Biochemist: How does a binder grip a site that mixes greasy side chains with charges and exposed loop backbone? The target is a VOC family protein from Flavobacteriia, and the binder is a nanobody.

Target sequence: MAHLPAWIEIPVTDLDRAENFYSSIMGIEFRRINLGNGLILSLFPTKPNEVGGALACLPSHYHPGETGPLVYLNTESVEACINLVEDAGGVVIVPLTQISEERGYMAVFRDSEGNRVGIMGSM

Starting nanobody: QVQLVESGGGLVRPGGSLRLSCAASGSGIRVLAMGWYRQAPGKQRELVARIIEFGSTDYADSVKGRFTISRDNAKNAVYLQMNSLKPEDTAVYYCNAVIIRRRLYEYWGQGTQVTVSS

Computed backbone of the complex, before any changes:
Amino acid sequence: MAHLPAWIEIPVTDLDRAENFYSSIMGIEFRRINLGNGLILSLFPTKPNEVGGALACLPSHYHPGETGPLVYLNTESVEACINLVEDAGGVVIVPLTQISEERGYMAVFRDSEGNRVGIMGSM
Amino acid sequence: QVQLVESGGGLVRPGGSLRLSCAASGSGIRVLAMGWYRQAPGKQRELVARIIEFGSTDYADSVKGRFTISRDNAKNAVYLQMNSLKPEDTAVYYCNAVIIRRRLYEYWGQGTQVTVSS
Repeated sequence: MAHLPAWIEIPVTDLDRAENFYSSIMGIEFRRINLGNGLILSLFPTKPNEVGGALACLPSHYHPGETGPLVYLNTESVEACINLVEDAGGVVIVPLTQISEERGYMAVFRDSEGNRVGIMGSM
Repeated sequence: QVQLVESGGGLVRPGGSLRLSCAASGSGIRVLAMGWYRQAPGKQRELVARIIEFGSTDYADSVKGRFTISRDNAKNAVYLQMNSLKPEDTAVYYCNAVIIRRRLYEYWGQGTQVTVSS
């Protein structure tokens, strides 16, 4: 089944800081692809049928910011994730919020780079 | 499925020119980077030239000033203009592409022989 989003990029200025932030709160590991001329992507781990994405670093073209589209990332536990955000160097914007019994939970944070990012999951 | 279609190799005398072409086939693709690597007999494969989506280019020191990479976004194609060819440019040239089609993939062409000889 095709998903409406095809690919997601989160702009970053410091890949090490950003990888550490997302690894700390979500328990994930990144794979880097260096494309030359300063363009480096850190790929989110995804299963073959999931929408892919990356932390994207190229200072001339990727600019972190708190405005624009809001992307929600899947996580097994929103509560576990959001409780780690501030220790990892982010800011909680919308705390743990139940959407419904069927849809689960959401939260929103500002990441280490200054982006506004959401998380969503059953717990 | 994405396929890379390469052309343009051959035999040329020192000081001559060749133009390599490579096109990425397939619908719904976004090309992050395309370029050329080469492998001479007894040597490791090395980057020759690469162009990224935003237009910046990267060249091996040994080809700077002699080779020019360019692209045609409408065709998802890149071209390598090789001028002032030297015997040490003799190698198999491989097209390479880094592509997003819901996930990130890297593709290689089958290679085209370039021979620079008297």

Structural biologist: The structures and outcomes here all come from a model, so they are plausible but untested predictions. Numbering is sequential along each chain, not by an antibody scheme, and every swap is in the binder.

Biochemist: What about lysine in place of both Ile52 and Arg102?

Structural biologist: Ile52 in CDR2 rests against target Leu35 and Leu39, while Arg102 in CDR3 hydrogen-bonds to the target backbone at His3 and Gly52. The predicted loss is large, so the starting design stays. This candidate cannot be placed reliably on the target. A charge beside two leucines may be costly, but neither swap is isolated.

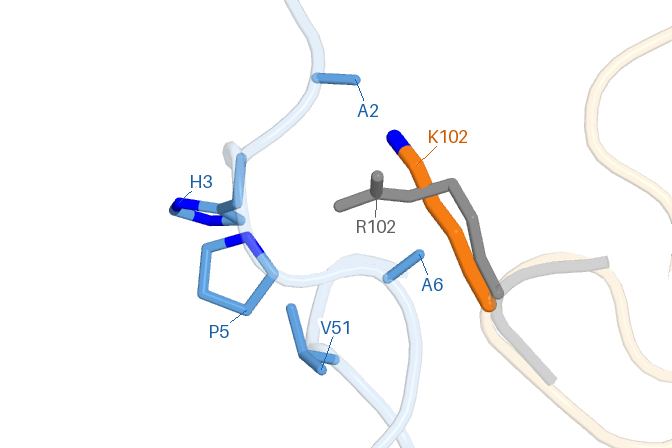
Lysine in place of Arg102 near target His3, Pro5 and Ala6, with the old side chain gray, the new one orange and target residues blue. The close-ups each come from a single predicted structure, whose polar contacts are dashed; the text follows the consensus of the predictions, so the two can differ.

Biochemist: And glycine in place of Ser56, with asparagine in place of Arg101?

Structural biologist: Ser56 in CDR2 touches target Asn37; Arg101 in CDR3 has no lasting partner. Predicted affinity is higher, and this becomes the running best. Gly56 only grazes that asparagine, and Asn101 stays free. Binder Ile52 and Asp58 now reach target Asn37, and binder Phe54 reaches target Leu39, although the bond to target Gly52 goes. Glycine may let CDR2 settle closer, but the gain belongs to the pair.

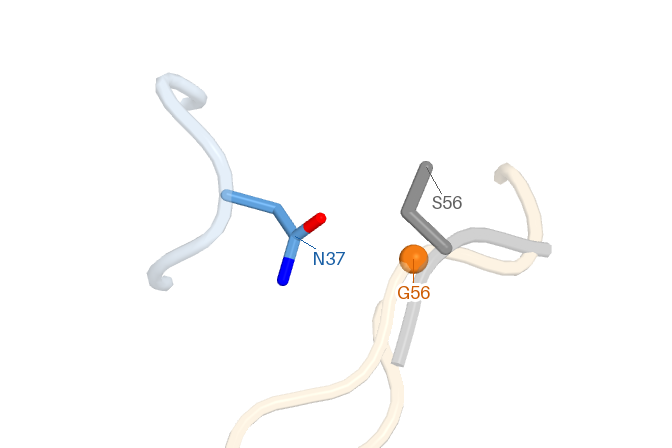
Glycine in place of Ser56, beside target Asn37.

Biochemist: What of asparagine in place of Arg50 and threonine in place of Ile52?

Structural biologist: In CDR2, Arg50 lies against target Leu35 and bonds to its backbone; Ile52 touches target Leu35, Asn37 and Leu39. There is a predicted gain, and both swaps carry forward. Asn50 keeps the backbone bond, and Thr52 keeps the contact with target Leu39. The thinner packing does not explain the gain, though removing a charge beside a leucine might help.

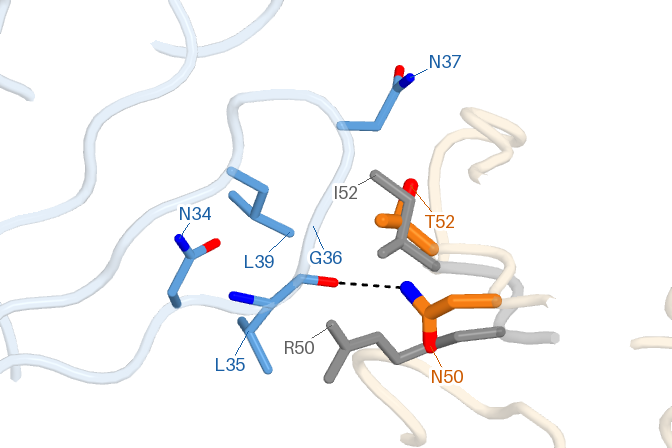
Asparagine in place of Arg50 and threonine in place of Ile52, near target Leu35, Asn37 and Leu39.

Biochemist: How does proline in place of Gly56 fare?

Structural biologist: Gly56 just brushes target Asn37. Predicted affinity is much lower. Proline presses against that asparagine, and binder Asp58 stops doing so, while binder Arg102 bonds to the backbone of target His3. The rigid ring may prevent a loop shape that glycine allows.

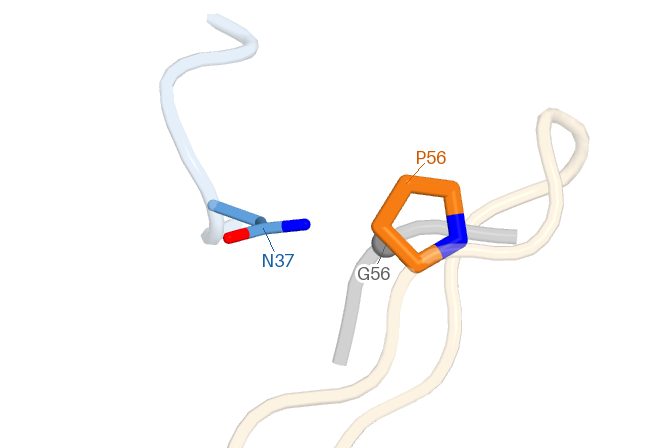
Proline in place of Gly56, beside target Asn37.

Biochemist: And glutamine in place of Tyr105?

Structural biologist: This CDR3 tyrosine makes no persistent contact with the target. Predicted affinity is about the same, so tyrosine stays. Glutamine finds no partner either, though binder Arg102 gains a bond to the backbone of target His3. The position probably contributes little to the interface.

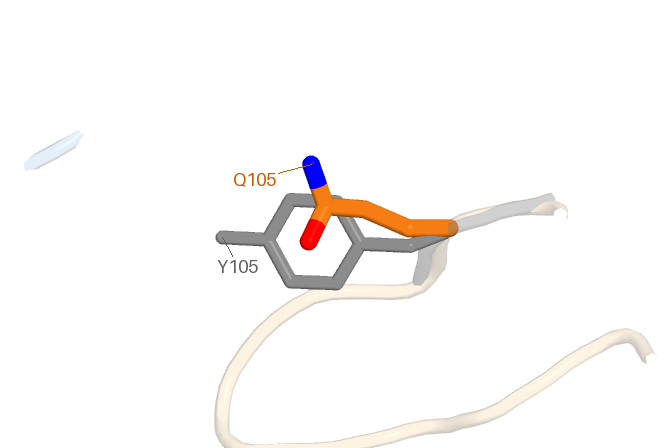
Glutamine in place of Tyr105, with no target residue close enough to draw.

Biochemist: What happens with valine in place of Leu32 and serine in place of Thr52?

Structural biologist: Leu32 in CDR1 meets target Leu35, and Thr52 meets target Leu39. The pair brings a predicted loss. Val32 retains its partner, but Ser52 only skims the two leucines, and binder Thr57 loses its backbone bond to target Asn37. Trimming both side chains probably loosens the fit.

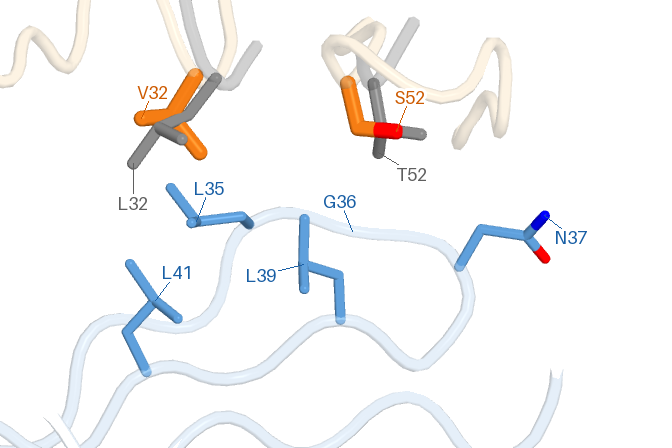
Valine in place of Leu32 and serine in place of Thr52, near target Leu35, Asn37 and Leu39.

Biochemist: What about lysine in place of Arg103?

Structural biologist: Arg103 in CDR3 lies against target Thr46, bonding to its side chain and to the target backbone at Thr46 and Lys47. The prediction is essentially unchanged, and arginine stays. Lysine bonds to target Thr46 and the backbone of Lys47 and Glu50, and touches target Pro48; binder Arg102 regains its backbone bond to target Gly52. Either long, positive donor seems to suit this loop's oxygens.

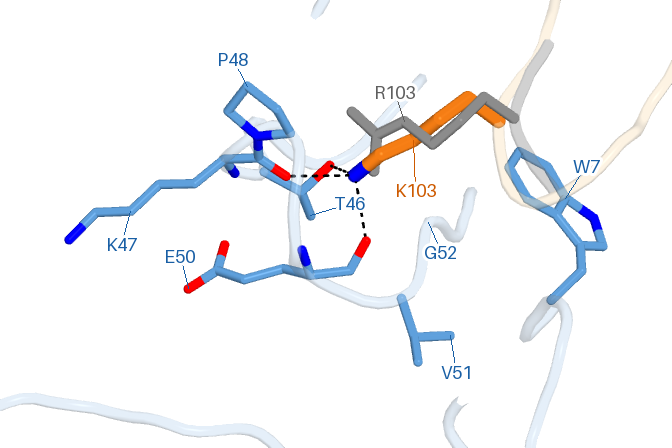
Lysine in place of Arg103, near target Thr46, Lys47, Pro48 and Glu50.

Biochemist: And serine in place of Gly56, with valine in place of Ile100?

Structural biologist: Gly56 hardly reaches target Asn37, while Ile100 in CDR3 sits against target Trp7. This candidate shows a large predicted loss. Serine touches and hydrogen-bonds to the asparagine, and valine still meets the tryptophan, so the contacts do not explain it. Lost loop freedom or poorer cover of the ring could be responsible.

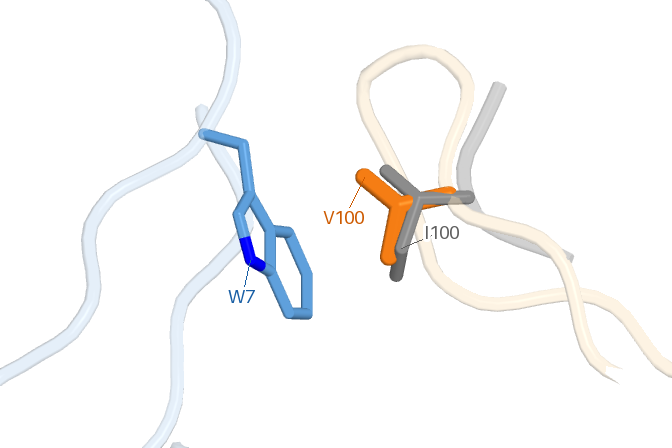
Valine in place of Ile100, beside target Trp7.

Biochemist: How about threonine in place of Phe54, with lysine in place of Arg103?

Structural biologist: Phe54 in CDR2 nestles among target Leu39, Leu58, His61 and Tyr62; Arg103 holds target Thr46 and Lys47. Predicted affinity falls sharply, and no dependable binding arrangement emerges. Since the lysine alone is neutral, threonine is the likely cause, presumably being too small and polar to replace the ring.

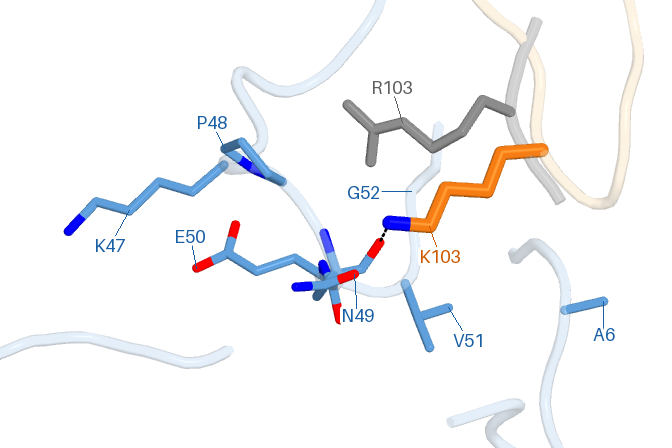
Lysine in place of Arg103, near target Lys47, Pro48 and Glu50.

Biochemist: What if serine in place of Gly56 accompanies lysine in place of Arg103?

Structural biologist: The glycine grazes target Asn37, and the arginine bonds to target Thr46 and Lys47. A large predicted loss follows. Lysine makes the same hydrogen bonds as it does alone. Serine leans on target Asn37, while binder Asp58 loses both its packing and its bond there. That points to serine disturbing CDR2.

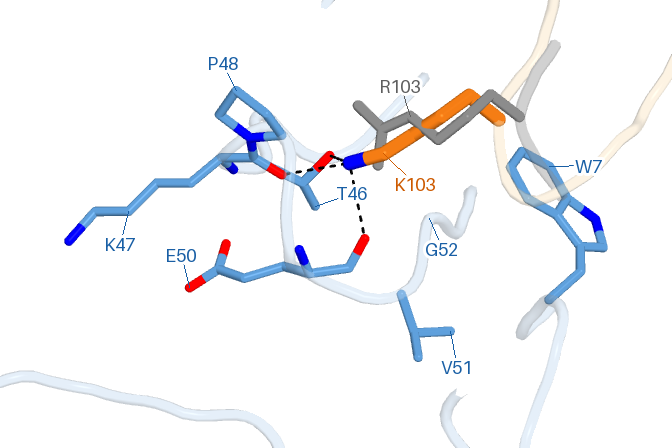
Lysine in place of Arg103, near target Thr46, Lys47 and Glu50.

Biochemist: And valine in place of Arg30, with threonine in place of Ile100?

Structural biologist: Arg30 in CDR1 forms a salt bridge with target Glu9 and a hydrogen bond with target Tyr62; Ile100 covers target Trp7. Predicted affinity is far lower. Valine holds neither partner, threonine still touches the tryptophan, and other CDR3 contacts shift. Losing the charge pair and putting a hydroxyl against the ring could both matter.

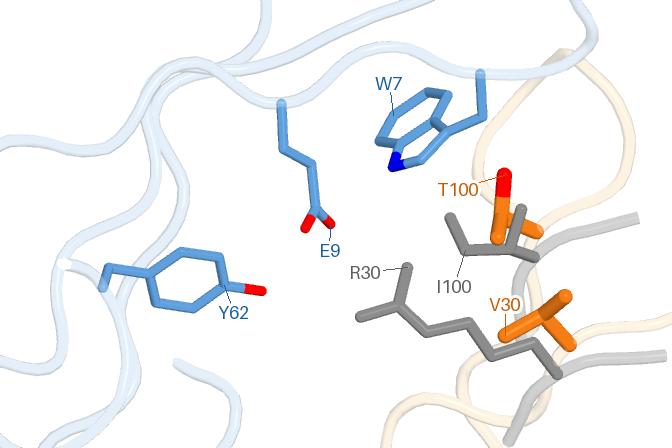
Valine in place of Arg30 and threonine in place of Ile100, near target Trp7, Glu9 and Tyr62.

Biochemist: What does asparagine in place of Gly56 do?

Structural biologist: Glycine makes only glancing contact with target Asn37. The swap gives a large predicted loss. The new side chain lies against that residue, and binder Asp58 loses its hold there. Proline, serine and asparagine all appear in poorer candidates, suggesting that this position needs glycine's small size or flexibility.

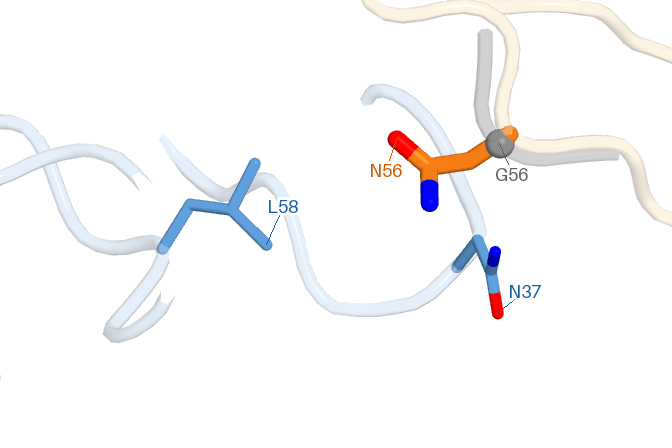
Asparagine in place of Gly56, near target Asn37 and Leu58.

Biochemist: What about leucine in place of both Ile100 and Arg103?

Structural biologist: Ile100 touches target Trp7, and Arg103 bonds to target Thr46 and Lys47. Predicted affinity drops steeply, and the binder's placement becomes uncertain. A leucine side chain cannot donate arginine's hydrogen bonds, which is a plausible cause, but altered branching beside the tryptophan may also count.

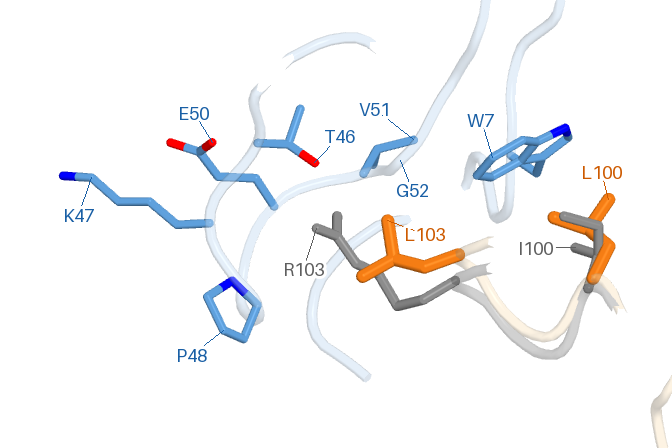
Leucine in place of Ile100 and Arg103, laid onto the earlier design's pose near target Trp7, Thr46 and Lys47.

Biochemist: And tryptophan in place of Arg102, with phenylalanine in place of Leu104?

Structural biologist: In the running best, Arg102 only skims target Ala6, Trp7 and Gly52, while its CDR3 neighbour Leu104 meets target Leu43. The predicted loss is large. Trp102 rests on target Ala6, and Phe104 on target Ile33 and Leu43. These added contacts leave the loss unexplained; two bulky rings might strain the loop.

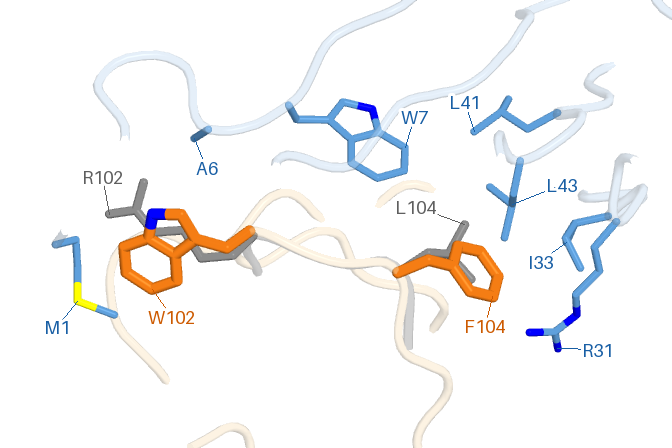
Tryptophan in place of Arg102 and phenylalanine in place of Leu104, near target Ala6, Ile33 and Leu43.

Biochemist: How do glutamine in place of Thr52 and histidine in place of Asp58 fare?

Structural biologist: Thr52 touches target Leu39. Asp58, also in CDR2, lies along target Gly36 and Asn37 and bonds to the latter's backbone. Predicted affinity is lower. Glutamine keeps the leucine contact, but histidine has no stable partner, and binder Thr57 loses its bond to target Asn37. A weaker grip on that target loop is the likely reason.

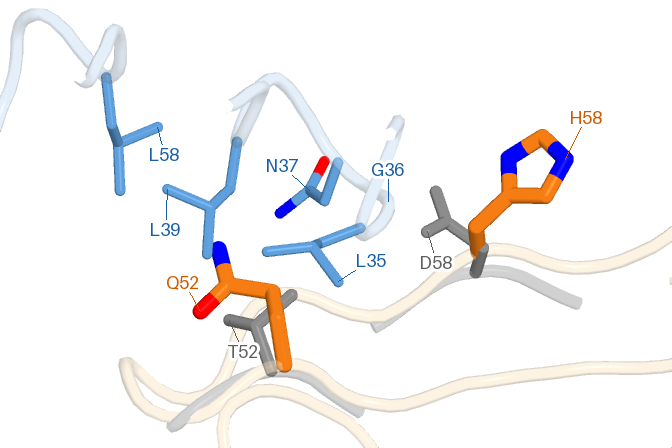
Glutamine in place of Thr52 and histidine in place of Asp58, near target Gly36, Asn37 and Leu39.

Biochemist: And tryptophan in place of Val98?

Structural biologist: Val98 in CDR3 touches target Leu35. This swap brings a predicted gain and joins the running best. Tryptophan spans target Ile33 and Leu35, so its broad ring probably buries more of that hydrophobic strand than valine can.

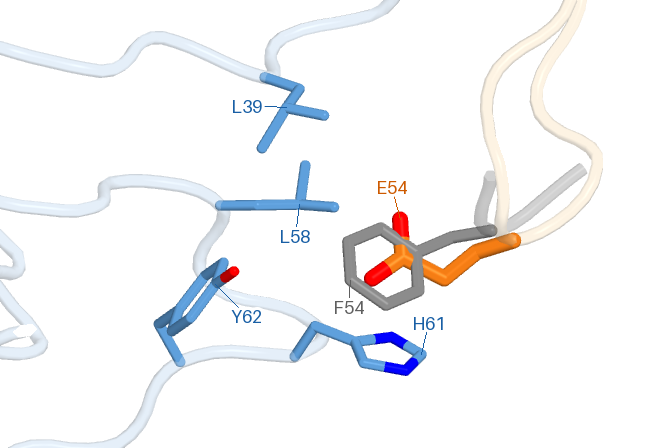
Glutamate in place of Phe54, laid onto the earlier design's pose near target Leu39, Leu58, His61 and Tyr62.

Biochemist: What of the candidate that precedes that swap, still carrying Val98, with glutamate in place of Phe54 and asparagine in place of Arg102?

Structural biologist: Phe54 sits among target Leu39, Leu58, His61 and Tyr62; Arg102 brushes target Ala6, Trp7 and Gly52. Against the running best with Val98, the predicted loss is large, with no reliable placement. A charge in that largely hydrophobic pocket probably hurts, though neither swap is isolated.

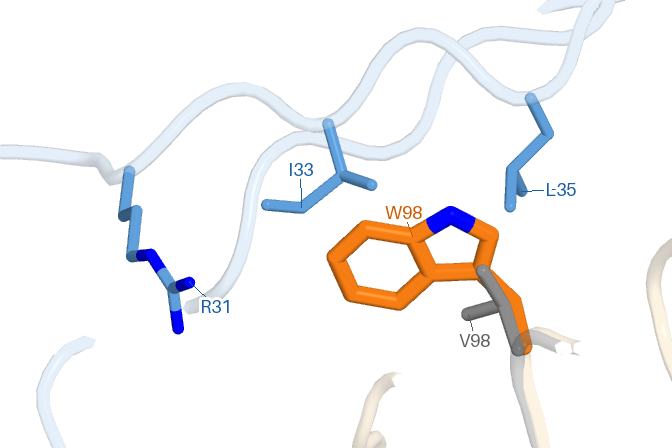
Tryptophan in place of Val98, near target Arg31, Ile33 and Leu35.

Biochemist: Which design is best overall?

Structural biologist: The one carrying Asn50, Thr52, Gly56, Trp98 and Asn101. Its predicted affinity is far higher than the starting design's, and its interface is modelled with confidence.

Final nanobody: QVQLVESGGGLVRPGGSLRLSCAASGSGIRVLAMGWYRQAPGKQRELVANITEFGGTDYADSVKGRFTISRDNAKNAVYLQMNSLKPEDTAVYYCNAWIINRRLYEYWGQGTQVTVSS

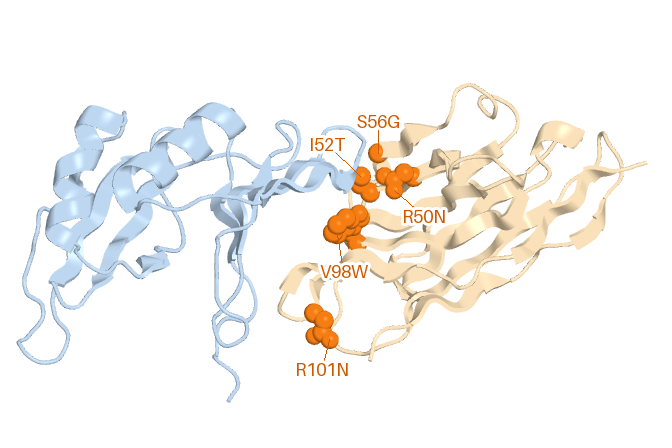
The final complex, with the target pale blue, the binder pale orange and side chains that differ from the start as orange spheres.

Biochemist: So what does this target want from a binder?

Structural biologist: The predictions favor hydrophobic cover: binder Trp98 over target Ile33 and Leu35, Phe54 in the pocket by target Leu58 and Tyr62, and aliphatic side chains at binder positions 32, 100 and 104. Around these, they favor binder Arg30 opposite target Glu9, arginine or lysine at 103 for the target's Thr46 loop, and binder Asn50, Thr52, Thr57 and Asp58 along target Leu35 to Leu39, with glycine at 56. They argue against a side chain at 56 and, less certainly because the swaps come paired, against small or charged residues at 54, leucine at 103, and bulky rings at both 102 and 104.